The target is a hemerythrin-like domain-containing protein from unclassified Candidatus Epulonipiscium, and the sequence used here may be only one domain of it. Proteins of this family are typically bundles of alpha helices.

Target: MIKWQDSYKVGIDMVDEQHKVLFDIVIQTEHILNQYAYDKYDSIIELLQKLKEYTIFHFEQEEEIMIKANYNKFFEHKVLHTDFIEKLEELVGGVDIQTDDEVIKNILIFLIEWLTEHILKVDKNMAKKISDI

The binder is an antibody Fv, a heavy-chain and a light-chain variable domain.

Starting binder: VH: QVQLQESGPGLVKPSETLSLTCSISGVSFYSNFFSWIRQSPGKGLEWIGYIYFPGRTKYNPSLKSRLTISVDTSKNQFSLKITSVTAADTAVYYCASEDFVYLTGFDYWGQGTPVTVSS VL: EIVLTQSPATLSVSPGGRASLSCRASQSVRNRLSWYQQKPGQAPRLVIYGGSNLATDISPRFSGSRSGTDFNLTISRMQSGDFAVYFCQQDLNRLNTFGQGTKLEIK

The predicted pose of the binder on its target:
Amino acid sequence: MIKWQDSYKVGIDMVDEQHKVLFDIVIQTEHILNQYAYDKYDSIIELLQKLKEYTIFHFEQEEEIMIKANYNKFFEHKVLHTDFIEKLEELVGGVDIQTDDEVIKNILIFLIEWLTEHILKVDKNMAKKISDI
Amino acid sequence: QVQLQESGPGLVKPSETLSLTCSISGVSFYSNFFSWIRQSPGKGLEWIGYIYFPGRTKYNPSLKSRLTISVDTSKNQFSLKITSVTAADTAVYYCASEDFVYLTGFDYWGQGTPVTVSS
Amino acid sequence: EIVLTQSPATLSVSPGGRASLSCRASQSVRNRLSWYQQKPGQAPRLVIYGGSNLATDISPRFSGSRSGTDFNLTISRMQSGDFAVYFCQQDLNRLNTFGQGTKLEIK
Repeated sequence: MIKWQDSYKVGIDMVDEQHKVLFDIVIQTEHILNQYAYDKYDSIIELLQKLKEYTIFHFEQEEEIMIKANYNKFFEHKVLHTDFIEKLEELVGGVDIQTDDEVIKNILIFLIEWLTEHILKVDKNMAKKISDI
Repeated sequence: QVQLQESGPGLVKPSETLSLTCSISGVSFYSNFFSWIRQSPGKGLEWIGYIYFPGRTKYNPSLKSRLTISVDTSKNQFSLKITSVTAADTAVYYCASEDFVYLTGFDYWGQGTPVTVSS
Repeated sequence: EIVLTQSPATLSVSPGGRASLSCRASQSVRNRLSWYQQKPGQAPRLVIYGGSNLATDISPRFSGSRSGTDFNLTISRMQSGDFAVYFCQQDLNRLNTFGQGTKLEIK
């Protein structure tokens, strides 16, 4: 069961709002996957495309914050973003109406685990460093 | 409490540019699509286009060449421009929002603003 | 371009009666169809989304259904506030179109 938790907040309102949207997309995709509807896969594919589009947007917003703050680990952070976008493209691009539910579920588990770890370990550290001025 | 409110001139001369603004409160530009929709006595409801993620747009293909939708996040506003207007652009113009993630349709609307194109 | 065709153009119903409004899509829109109510001088108001889901604060006297490309809005036990124009709308592929409307009037 995928859940948003307030403990995931990093302390930058815009970033926290966007993180919640990413989680909401994954949660809604899981909700639809658990339905017994013959046309659910078109909705799942659409939500996964929304996730990809939103992730690219969100990372651009974080990177702008890091640049404006002269964050000393910007390049390391951006490499993590670039690597995740490439993996996300691979995973989402492989999903079609014939994809097994278990494959889709494993993709959602990977996405939420990566996002949670990135937020708690990387984005929180970034937010703390920027606010310590 | 979500509120959307259109503003702009009610009368526009043919061949000029129609410009409208929608003021937004209670919803976020980061989690919603924001649309312009118009209604004319002869044509009913017509979707014009939307903006999301401040700066990304999609337009009705029949109107696309004359449209600009833009956003000013510092003012919580988004705007519509239609160039080279004719009498066919006379309508009541609405702004409306819909959730980006949850498939709910246009759940919030402005009150509408009438625009007349008159020579 | 997905065309939504509503029928009938006008429907007369007695208070307390039952109305059934039709919207037919020119191709499959899956369940991406919504219904709106519009009273004179007011903006449209969302009534049904996703083919059959009741919008917030809408009476359960309203119900939506789908059979293939045919969608219906049903209103039971008609009250004075239900007499209005009703529009269907689809948003498949994030391109929106509306039906031409059905006027629901007092018989």

Residues are numbered sequentially along each chain as shown. The site lies mostly on helices. It mixes greasy and aromatic residues (Met14, Ile25, Tyr54, Phe57) with many acidic ones (Glu17, Asp24, Glu46, Glu53, Glu60), and Lys50 sits among them. In the starting model, heavy-chain loops covered most of this surface, while light-chain arginines faced Asp39, Glu46 and Glu53. Structures and binding effects alike were inferred from a structure prediction model's view of the interface; nothing was measured.

Each design below was compared with the current lead, the best predicted binder up to that point.

## Design 1: heavy-chain Tyr30 to Phe, Phe53 to Leu

Both replacements were in heavy-chain loops. Tyr30, in CDR-H1, packed against target Met14 and Phe57, and its backbone hydrogen-bonded to Tyr54. Phe53, in CDR-H2, packed against Glu53, Tyr54 and Phe57.

What happened to predicted binding with this pair was that it went up, and the design became the current lead. Phe30 kept the old contacts and added packing on Glu17. Leu53 still packed on Tyr54 and Phe57. Both new side chains are hydrophobic, which probably suits this greasy patch, though the pair cannot be separated.

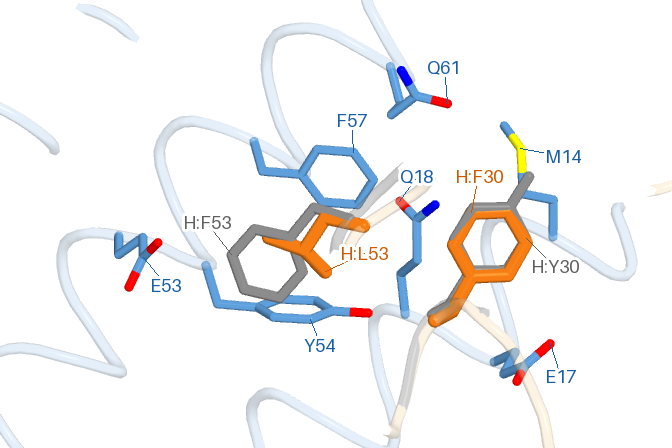
Heavy-chain Tyr30 to Phe and Phe53 to Leu, old side chains in gray and new ones in orange, beside target residues in blue including Met14, Tyr54 and Phe57. The close-ups each come from a single predicted structure, whose polar contacts are dashed; the text follows the consensus of the predictions, so the two can differ.

## Design 2: heavy-chain Ser28 to Arg

Ser28, in CDR-H1, hydrogen-bonded to target Glu17. The replacement put a long, positively charged side chain opposite that acid.

Introduced into the current lead, Ser28 to Arg produced a large predicted loss in binding, so the lead stayed as it was. Arg28 did form a salt bridge with Glu17. Meanwhile Phe30 lost its packing on Met14 and Glu17, and Arg56 lost a salt bridge with Glu60. Those losses may be part of the cost, but the contacts don't fully explain so large a drop.

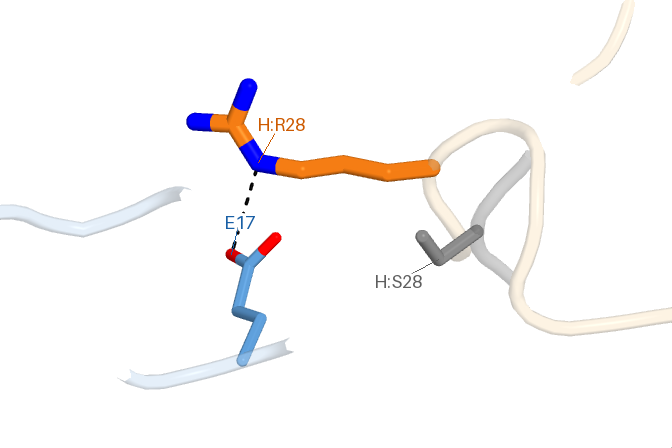
Heavy-chain Ser28 to Arg, facing target Glu17.

## Design 3: heavy-chain Tyr52 to Phe, Leu53 to Gly

These neighbors sit in CDR-H2. Tyr52 hydrogen-bonded to target Glu53, and Leu53 packed on Tyr54 and Phe57.

Predicted binding affinity following this pair turned out lower, and the lead was kept. Phe52 packed on Tyr54 and Phe57 but no longer hydrogen-bonded to Glu53, while Gly53 made only slight contact with Phe57. A likely reason is that phenylalanine lacks the hydroxyl and glycine lacks a side chain to pack, but the two effects were not isolated.

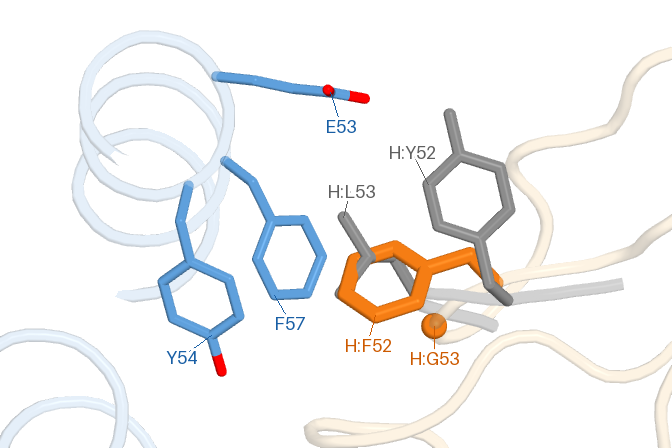
Heavy-chain Tyr52 to Phe and Leu53 to Gly, near target Glu53, Tyr54 and Phe57.

## Design 4: heavy-chain Phe33 to Val, Arg56 to Glu, Tyr102 to Met

Phe33, in CDR-H1, only grazed target Lys50. Arg56, in CDR-H2, packed on Phe57 and formed a salt bridge with Glu60. Tyr102, in CDR-H3, packed on Gln28.

The model suggested that this trio left affinity for the target lower than before, so the lead did not change. Val33 and Glu56 made no steady contact, while Met102 still packed on Gln28. Tyr52 also lost its hydrogen bond to Glu53. The charge reversal at position 56 is a plausible contributor, since a negative side chain would be repelled by nearby acids.

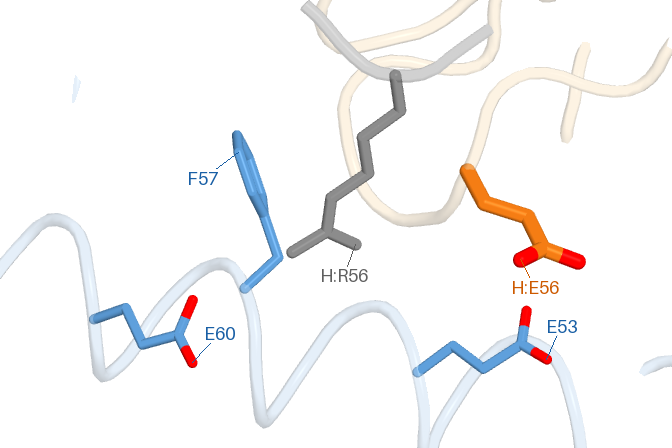
Heavy-chain Arg56 to Glu, near target Glu53, Phe57 and Glu60.

## Design 5: heavy-chain Ser28 to Phe, Ser31 to Arg, Phe100 to Met

Ser28 hydrogen-bonded to target Glu17, and Ser31, also in CDR-H1, lightly touched Glu17 and Val21. Phe100, in CDR-H3, packed on Ile25, Lys50 and Tyr54, with a backbone hydrogen bond to Lys50.

Following these replacements, this binder was predicted to bind the target about as tightly as the current lead, which was retained. Phe28 packed on Met14, Glu17, Gln18 and Val21, and Arg31 formed a salt bridge with Asp24. Met100 kept its packing on Tyr54 and the backbone hydrogen bond. Elsewhere, Arg56 lost its salt bridge with Glu60 and Leu103 its packing on Ser43, so gains and losses may have offset each other.

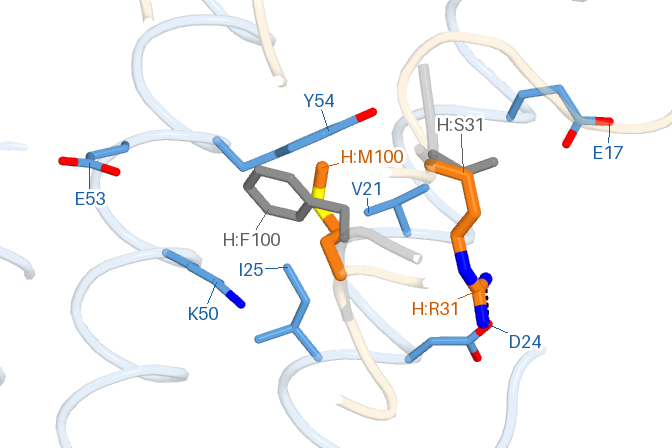
Heavy-chain Phe100 to Met and Ser31 to Arg, among target residues including Asp24, Lys50 and Tyr54.

## Design 6: heavy-chain Phe33 to Tyr, Pro54 to Ala, Leu103 to Asp

Phe33 grazed target Lys50, and Pro54, in CDR-H2, had no steady contact. Leu103, in CDR-H3, packed on Ser43, Glu46 and Leu47.

What happened to predicted binding with these three was that it went up, and the design became the new lead. Tyr33 still only grazed Lys50, and Ala54 packed on Phe57. Asp103 formed a salt bridge with Lys50, though it also sat near Glu46, which carries the same charge. The attraction to Lys50 may have helped, but the three changes arrived together and none can be credited alone.

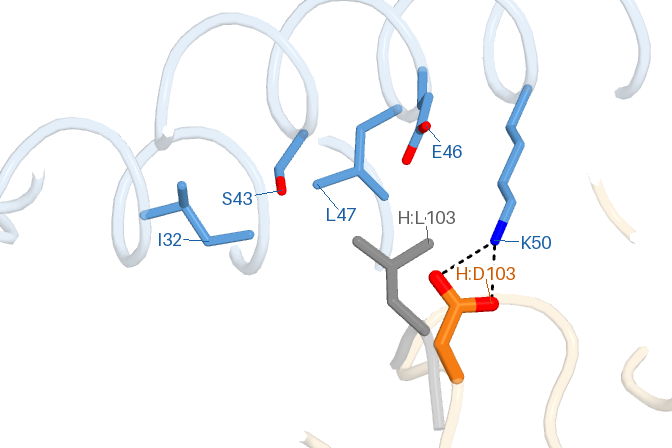
Heavy-chain Leu103 to Asp, near target Glu46, Leu47 and Lys50.

## Design 7: heavy-chain Phe30 to His

Phe30 now packed on target Met14, Gln18 and Phe57, and its backbone hydrogen-bonded to Tyr54. Histidine is smaller and more polar, but still aromatic.

Introduced into the current lead, Phe30 to His produced essentially no net change in predicted binding, and the lead stood. His30 still packed on Met14 and Phe57 and kept the backbone hydrogen bond, losing only the contact with Gln18. Keeping an aromatic ring against the greasy residues probably preserved most of what mattered.

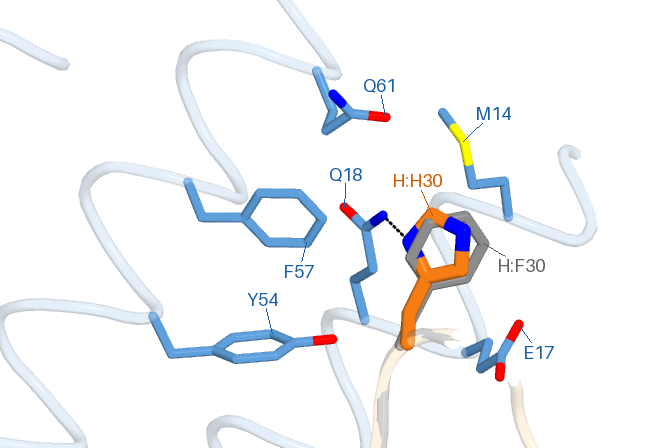
Heavy-chain Phe30 to His, near target Met14, Gln18, Tyr54 and Phe57.

## Design 8: heavy-chain Phe100 to His

In the lead, Phe100 packed on target Lys50 and Tyr54, and its backbone hydrogen-bonded to Lys50. This was the same kind of exchange, phenylalanine to histidine, in a different loop.

Predicted binding affinity following Phe100 to His turned out much lower, so the lead was kept. His100 held its backbone hydrogen bond and its packing on Lys50, but lost Tyr54. The more polar ring is probably a poorer match for this contact than phenylalanine.

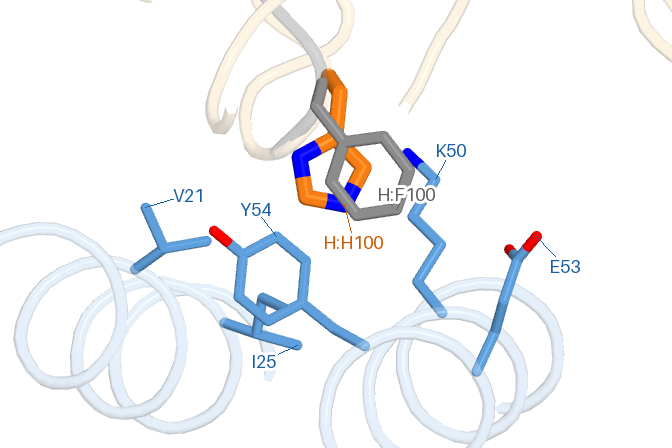
Heavy-chain Phe100 to His, near target Lys50 and Tyr54.

## Design 9: heavy-chain Tyr33 to Glu, Val101 to Glu

Tyr33 grazed target Lys50. Val101, in CDR-H3, packed on Asp24, Ile25 and Gln28. Both replacements brought in negative charge.

The model suggested that this pair left affinity for the target much lower than before, and the lead did not change. Glu33 made no steady contact. Glu101 gained a backbone hydrogen bond to Gln28, but lost the valine's packing and sat close to Asp24. Repulsion between those two acids is a likely part of the loss.

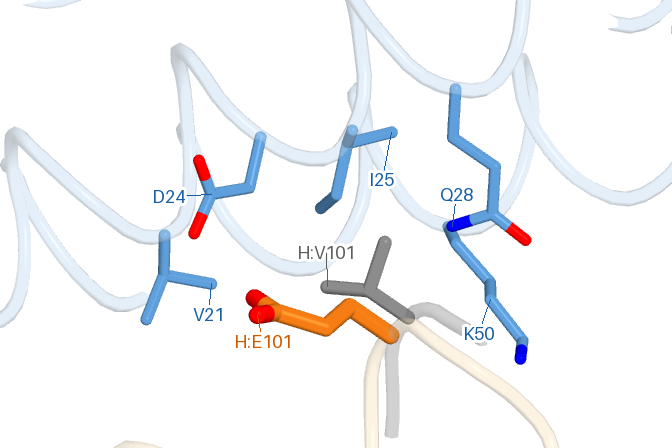
Heavy-chain Val101 to Glu, near target Asp24, Ile25 and Gln28.

## Design 10: heavy-chain Tyr33 to Lys, Tyr52 to Ile, Tyr102 to Phe

Tyr33 grazed target Lys50, Tyr52 hydrogen-bonded to and packed on Glu53, and Tyr102 packed on Gln28.

Following these replacements, this binder was predicted to bind the target less tightly, so the lead remained. Lys33 made no steady contact, and Ile52 only brushed Glu53. Phe102 packed on both Asp24 and Gln28. Isoleucine's side chain cannot hydrogen-bond, which may account for some of the loss, although three changes were made at once.

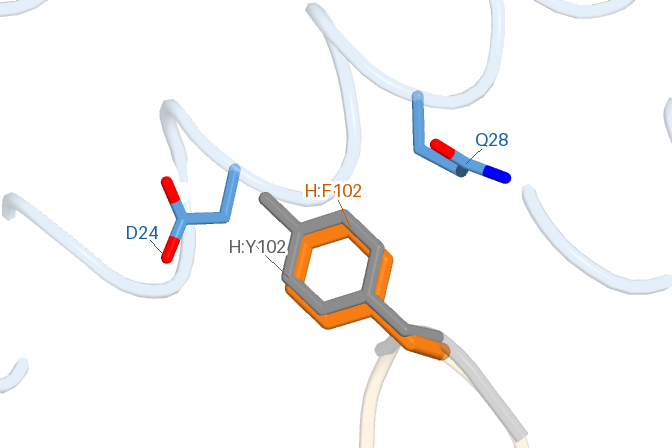
Heavy-chain Tyr102 to Phe, near target Asp24 and Gln28.

## Design 11: heavy-chain Leu53 to Met, light-chain Arg30 to Tyr

Heavy-chain Leu53 packed on target Glu53, Tyr54 and Phe57. Light-chain Arg30, in CDR-L1, packed on Asp42 and formed a salt bridge with Glu46.

What happened to predicted binding with this pair was that it stayed put, and so did the lead. Met53 kept all three contacts, as might be expected of another flexible hydrophobic side chain. Light-chain Tyr30 turned to Ile32, Ala37, Asp39 and Lys40 instead, with a backbone hydrogen bond to Asp39. Heavy-chain Asp103 lost its salt bridge with Lys50, while Tyr33 gained a hydrogen bond to that lysine.

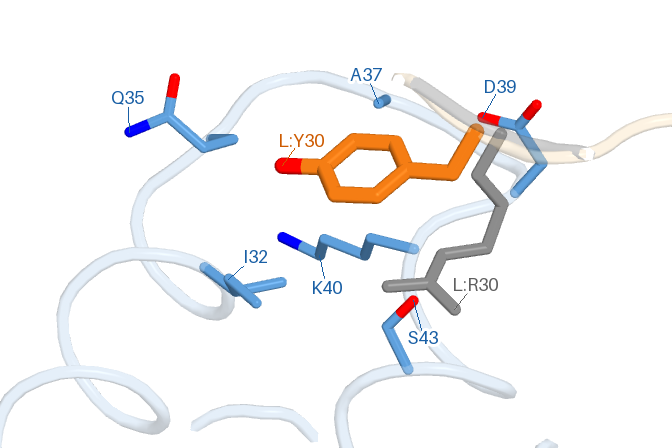
Light-chain Arg30 to Tyr, with the old binder laid onto the new pose, near target Ile32, Ala37, Asp39 and Lys40.

## Design 12: heavy-chain Ser28 to Gly

Ser28 still hydrogen-bonded to target Glu17. Glycine has no side chain with which to do so.

Introduced into the current lead, Ser28 to Gly produced a predicted gain in binding to the target, and the design took over as lead. Gly28 barely met Glu17, but the backbones of Phe29, Phe30 and Ser31 all hydrogen-bonded to it. Removing the side chain may have let the loop settle closer to the acid.

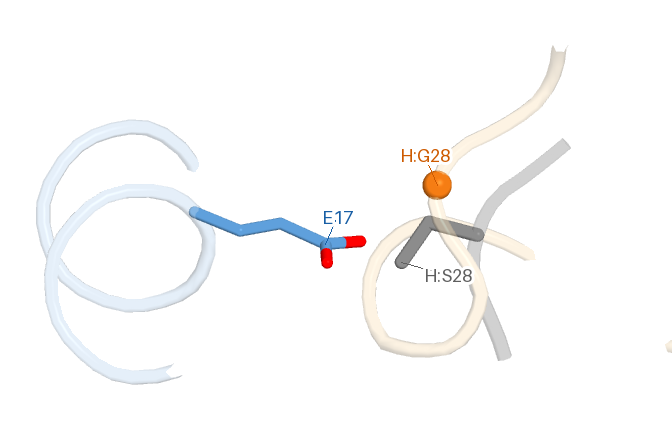
Heavy-chain Ser28 to Gly, near target Glu17.

## Design 13: heavy-chain Tyr52 to Phe, Leu53 to Gly

This pair had been tried in design 3, and here it was placed in a newer lead. Tyr52 hydrogen-bonded to and packed on target Glu53, while Leu53 packed on Glu53, Tyr54 and Phe57.

Predicted binding affinity following the pair turned out lower, and the lead was kept. Phe52 packed on Tyr54 without the hydrogen bond, and Gly53 made only faint contact with Phe57. The likely cause is the same as before: a lost polar contact together with lost packing.

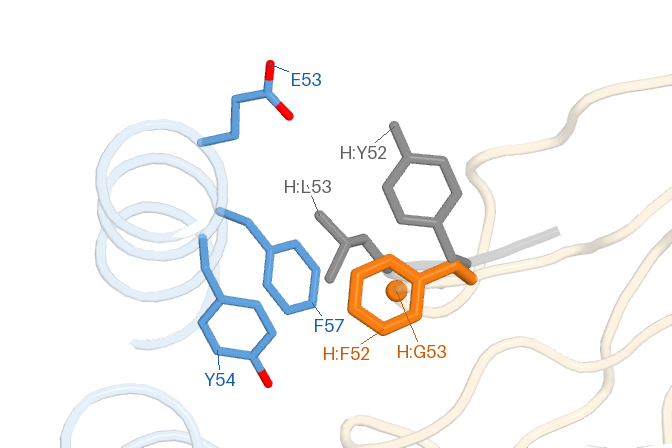
Heavy-chain Leu53 to Gly and Tyr52 to Phe in the newer lead, near target Glu53, Tyr54 and Phe57.

## Design 14: heavy-chain Phe30 to Ser, Tyr52 to His

Phe30 packed on target Met14, Glu17, Gln18 and Phe57, with backbone hydrogen bonds to Glu17 and Tyr54. Tyr52 hydrogen-bonded to and packed on Glu53.

The model suggested that this pair left affinity for the target far lower than before, so the lead held. Ser30 kept only the backbone hydrogen bond to Tyr54, and His52 packed on Tyr54 instead of engaging Glu53. Serine is probably too small and polar to replace the phenylalanine's packing, though the change at position 52 may share the blame.

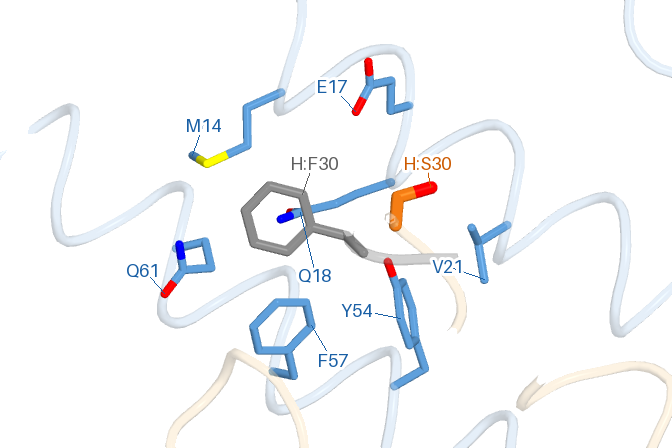
Heavy-chain Phe30 to Ser, near target Met14, Glu17, Gln18 and Phe57.

## Design 15: heavy-chain Phe30 to Tyr, Asp103 to Pro, Asp107 to Glu

Phe30 had the contacts just described. Asp103 formed a salt bridge with target Lys50 while sitting near Glu46, and Asp107, in CDR-H3, had no steady contact.

Following these replacements, this binder was predicted to bind the target about as tightly as the current lead, which stayed in place. Tyr30 reproduced every contact of Phe30, as another large aromatic plausibly could. Pro103 and Glu107 made no steady contact.

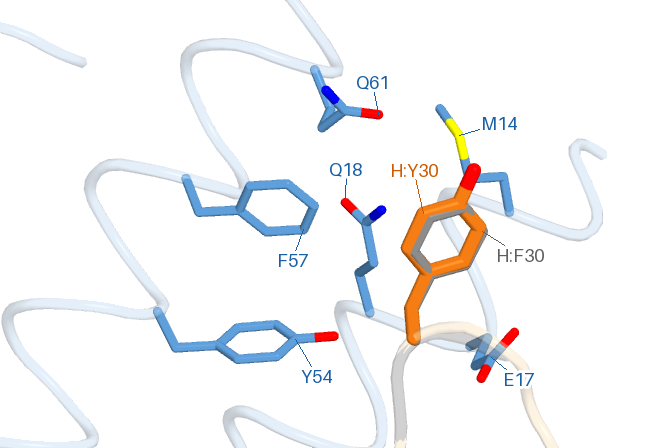
Heavy-chain Phe30 to Tyr, near target Met14, Glu17, Tyr54 and Phe57.

## Design 16: heavy-chain Arg56 to Leu, light-chain Arg30 to Ser

Heavy-chain Arg56 formed a salt bridge with target Glu53. Light-chain Arg30 packed on Asp42 and formed a salt bridge with Glu46.

What happened to predicted binding with this pair was that it went down, and the lead was unchanged. Leu56 only skimmed Glu53, and light-chain Ser30 hydrogen-bonded to Asp39. Light-chain Arg94 picked up a salt bridge with Glu46. Losing two positive charges beside an acidic surface is the probable reason.

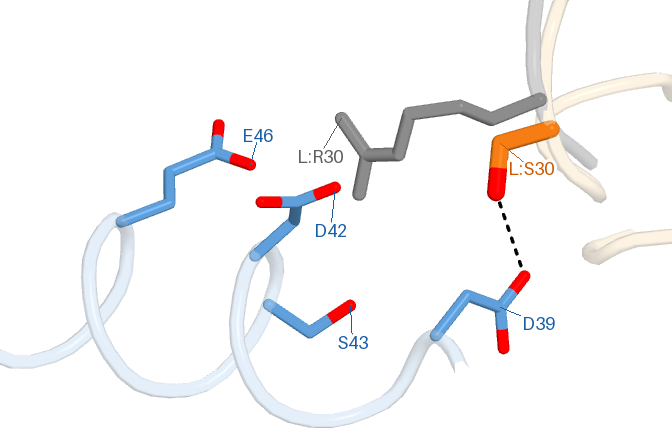
Light-chain Arg30 to Ser, near target Asp39, Asp42 and Glu46.

## Design 17: heavy-chain Phe30 to Lys, Ser31 to Asn, Tyr52 to Lys

Phe30 packed on target Met14, Glu17, Gln18 and Phe57. Ser31 hydrogen-bonded to Glu17 through both backbone and side chain, and Tyr52 hydrogen-bonded to and packed on Glu53.

Introduced into the current lead, this trio produced a large predicted loss in binding, and the lead was retained. The binder shifted on the target. Lys30 and Asn31 packed only on Phe57, while Lys52 formed a salt bridge with Glu53. That new charge pair evidently did not make up for the lost aromatic packing and Glu17 hydrogen bonds.

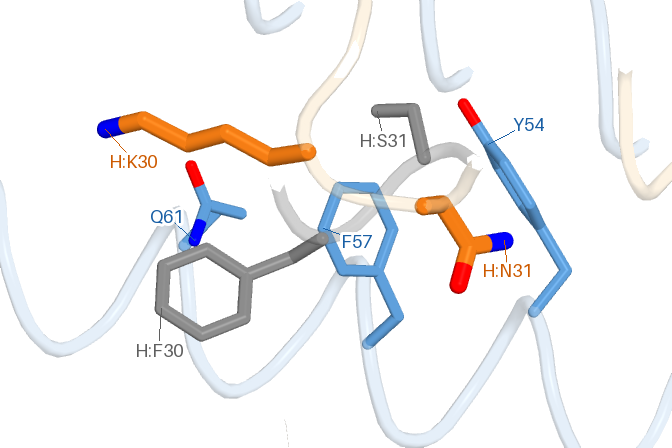
Heavy-chain Phe30 to Lys and Ser31 to Asn, with the old binder laid onto the new pose, near target Tyr54 and Phe57.

## The overall best

Design 12 finished as the best, with a predicted affinity far above that of the starting binder. It carries six heavy-chain replacements: Ser28 to Gly, Tyr30 to Phe, Phe33 to Tyr, Phe53 to Leu, Pro54 to Ala and Leu103 to Asp.

Final binder: VH: QVQLQESGPGLVKPSETLSLTCSISGVGFFSNYFSWIRQSPGKGLEWIGYIYLAGRTKYNPSLKSRLTISVDTSKNQFSLKITSVTAADTAVYYCASEDFVYDTGFDYWGQGTPVTVSS VL: EIVLTQSPATLSVSPGGRASLSCRASQSVRNRLSWYQQKPGQAPRLVIYGGSNLATDISPRFSGSRSGTDFNLTISRMQSGDFAVYFCQQDLNRLNTFGQGTKLEIK

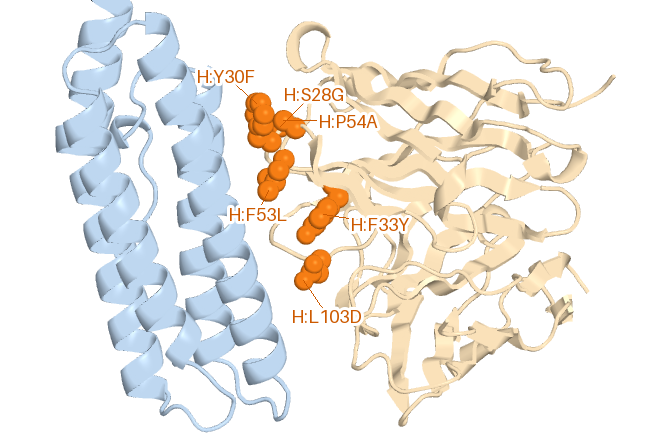
The whole final complex, target in pale blue and binder in pale orange, with side chains that differ from the start shown as orange spheres.

## What this target wants from a binder

The predictions favor a large aromatic at heavy-chain position 30, packed against Met14 and Phe57. Phe, Tyr and His all held up there, while Ser and Lys appeared only in designs that fell sharply, each alongside a change at Tyr52. Position 28 favors glycine, leaving Glu17 to the backbone of the loop; arginine there was costly despite its matching charge.

In CDR-H2, the predictions favor keeping Tyr52 beside Glu53, since every design that replaced it fell, though never on its own. Position 53 favors a flexible hydrophobic such as Leu or Met over Gly. Arg56 suits the acidic surface, and both designs that removed it lost ground, again in company with other changes.

In CDR-H3, Phe100 is best kept hydrophobic: His was clearly poor, while Met was tolerated within a trio. Val101 packs beside Asp24, so a negative charge there looks unwise. Asp103 arrived with a gain but was later replaced without apparent cost, so its value remains open.

On the light chain, Arg30 and Arg32 face Glu46. Tyr was tolerated at position 30, whereas Ser came with a loss; Arg32 was never varied. Overall, the predictions favor aromatic and greasy side chains over Met14, Tyr54 and Phe57, positive charge near the glutamates, and no added acids beside Asp24 or Glu53.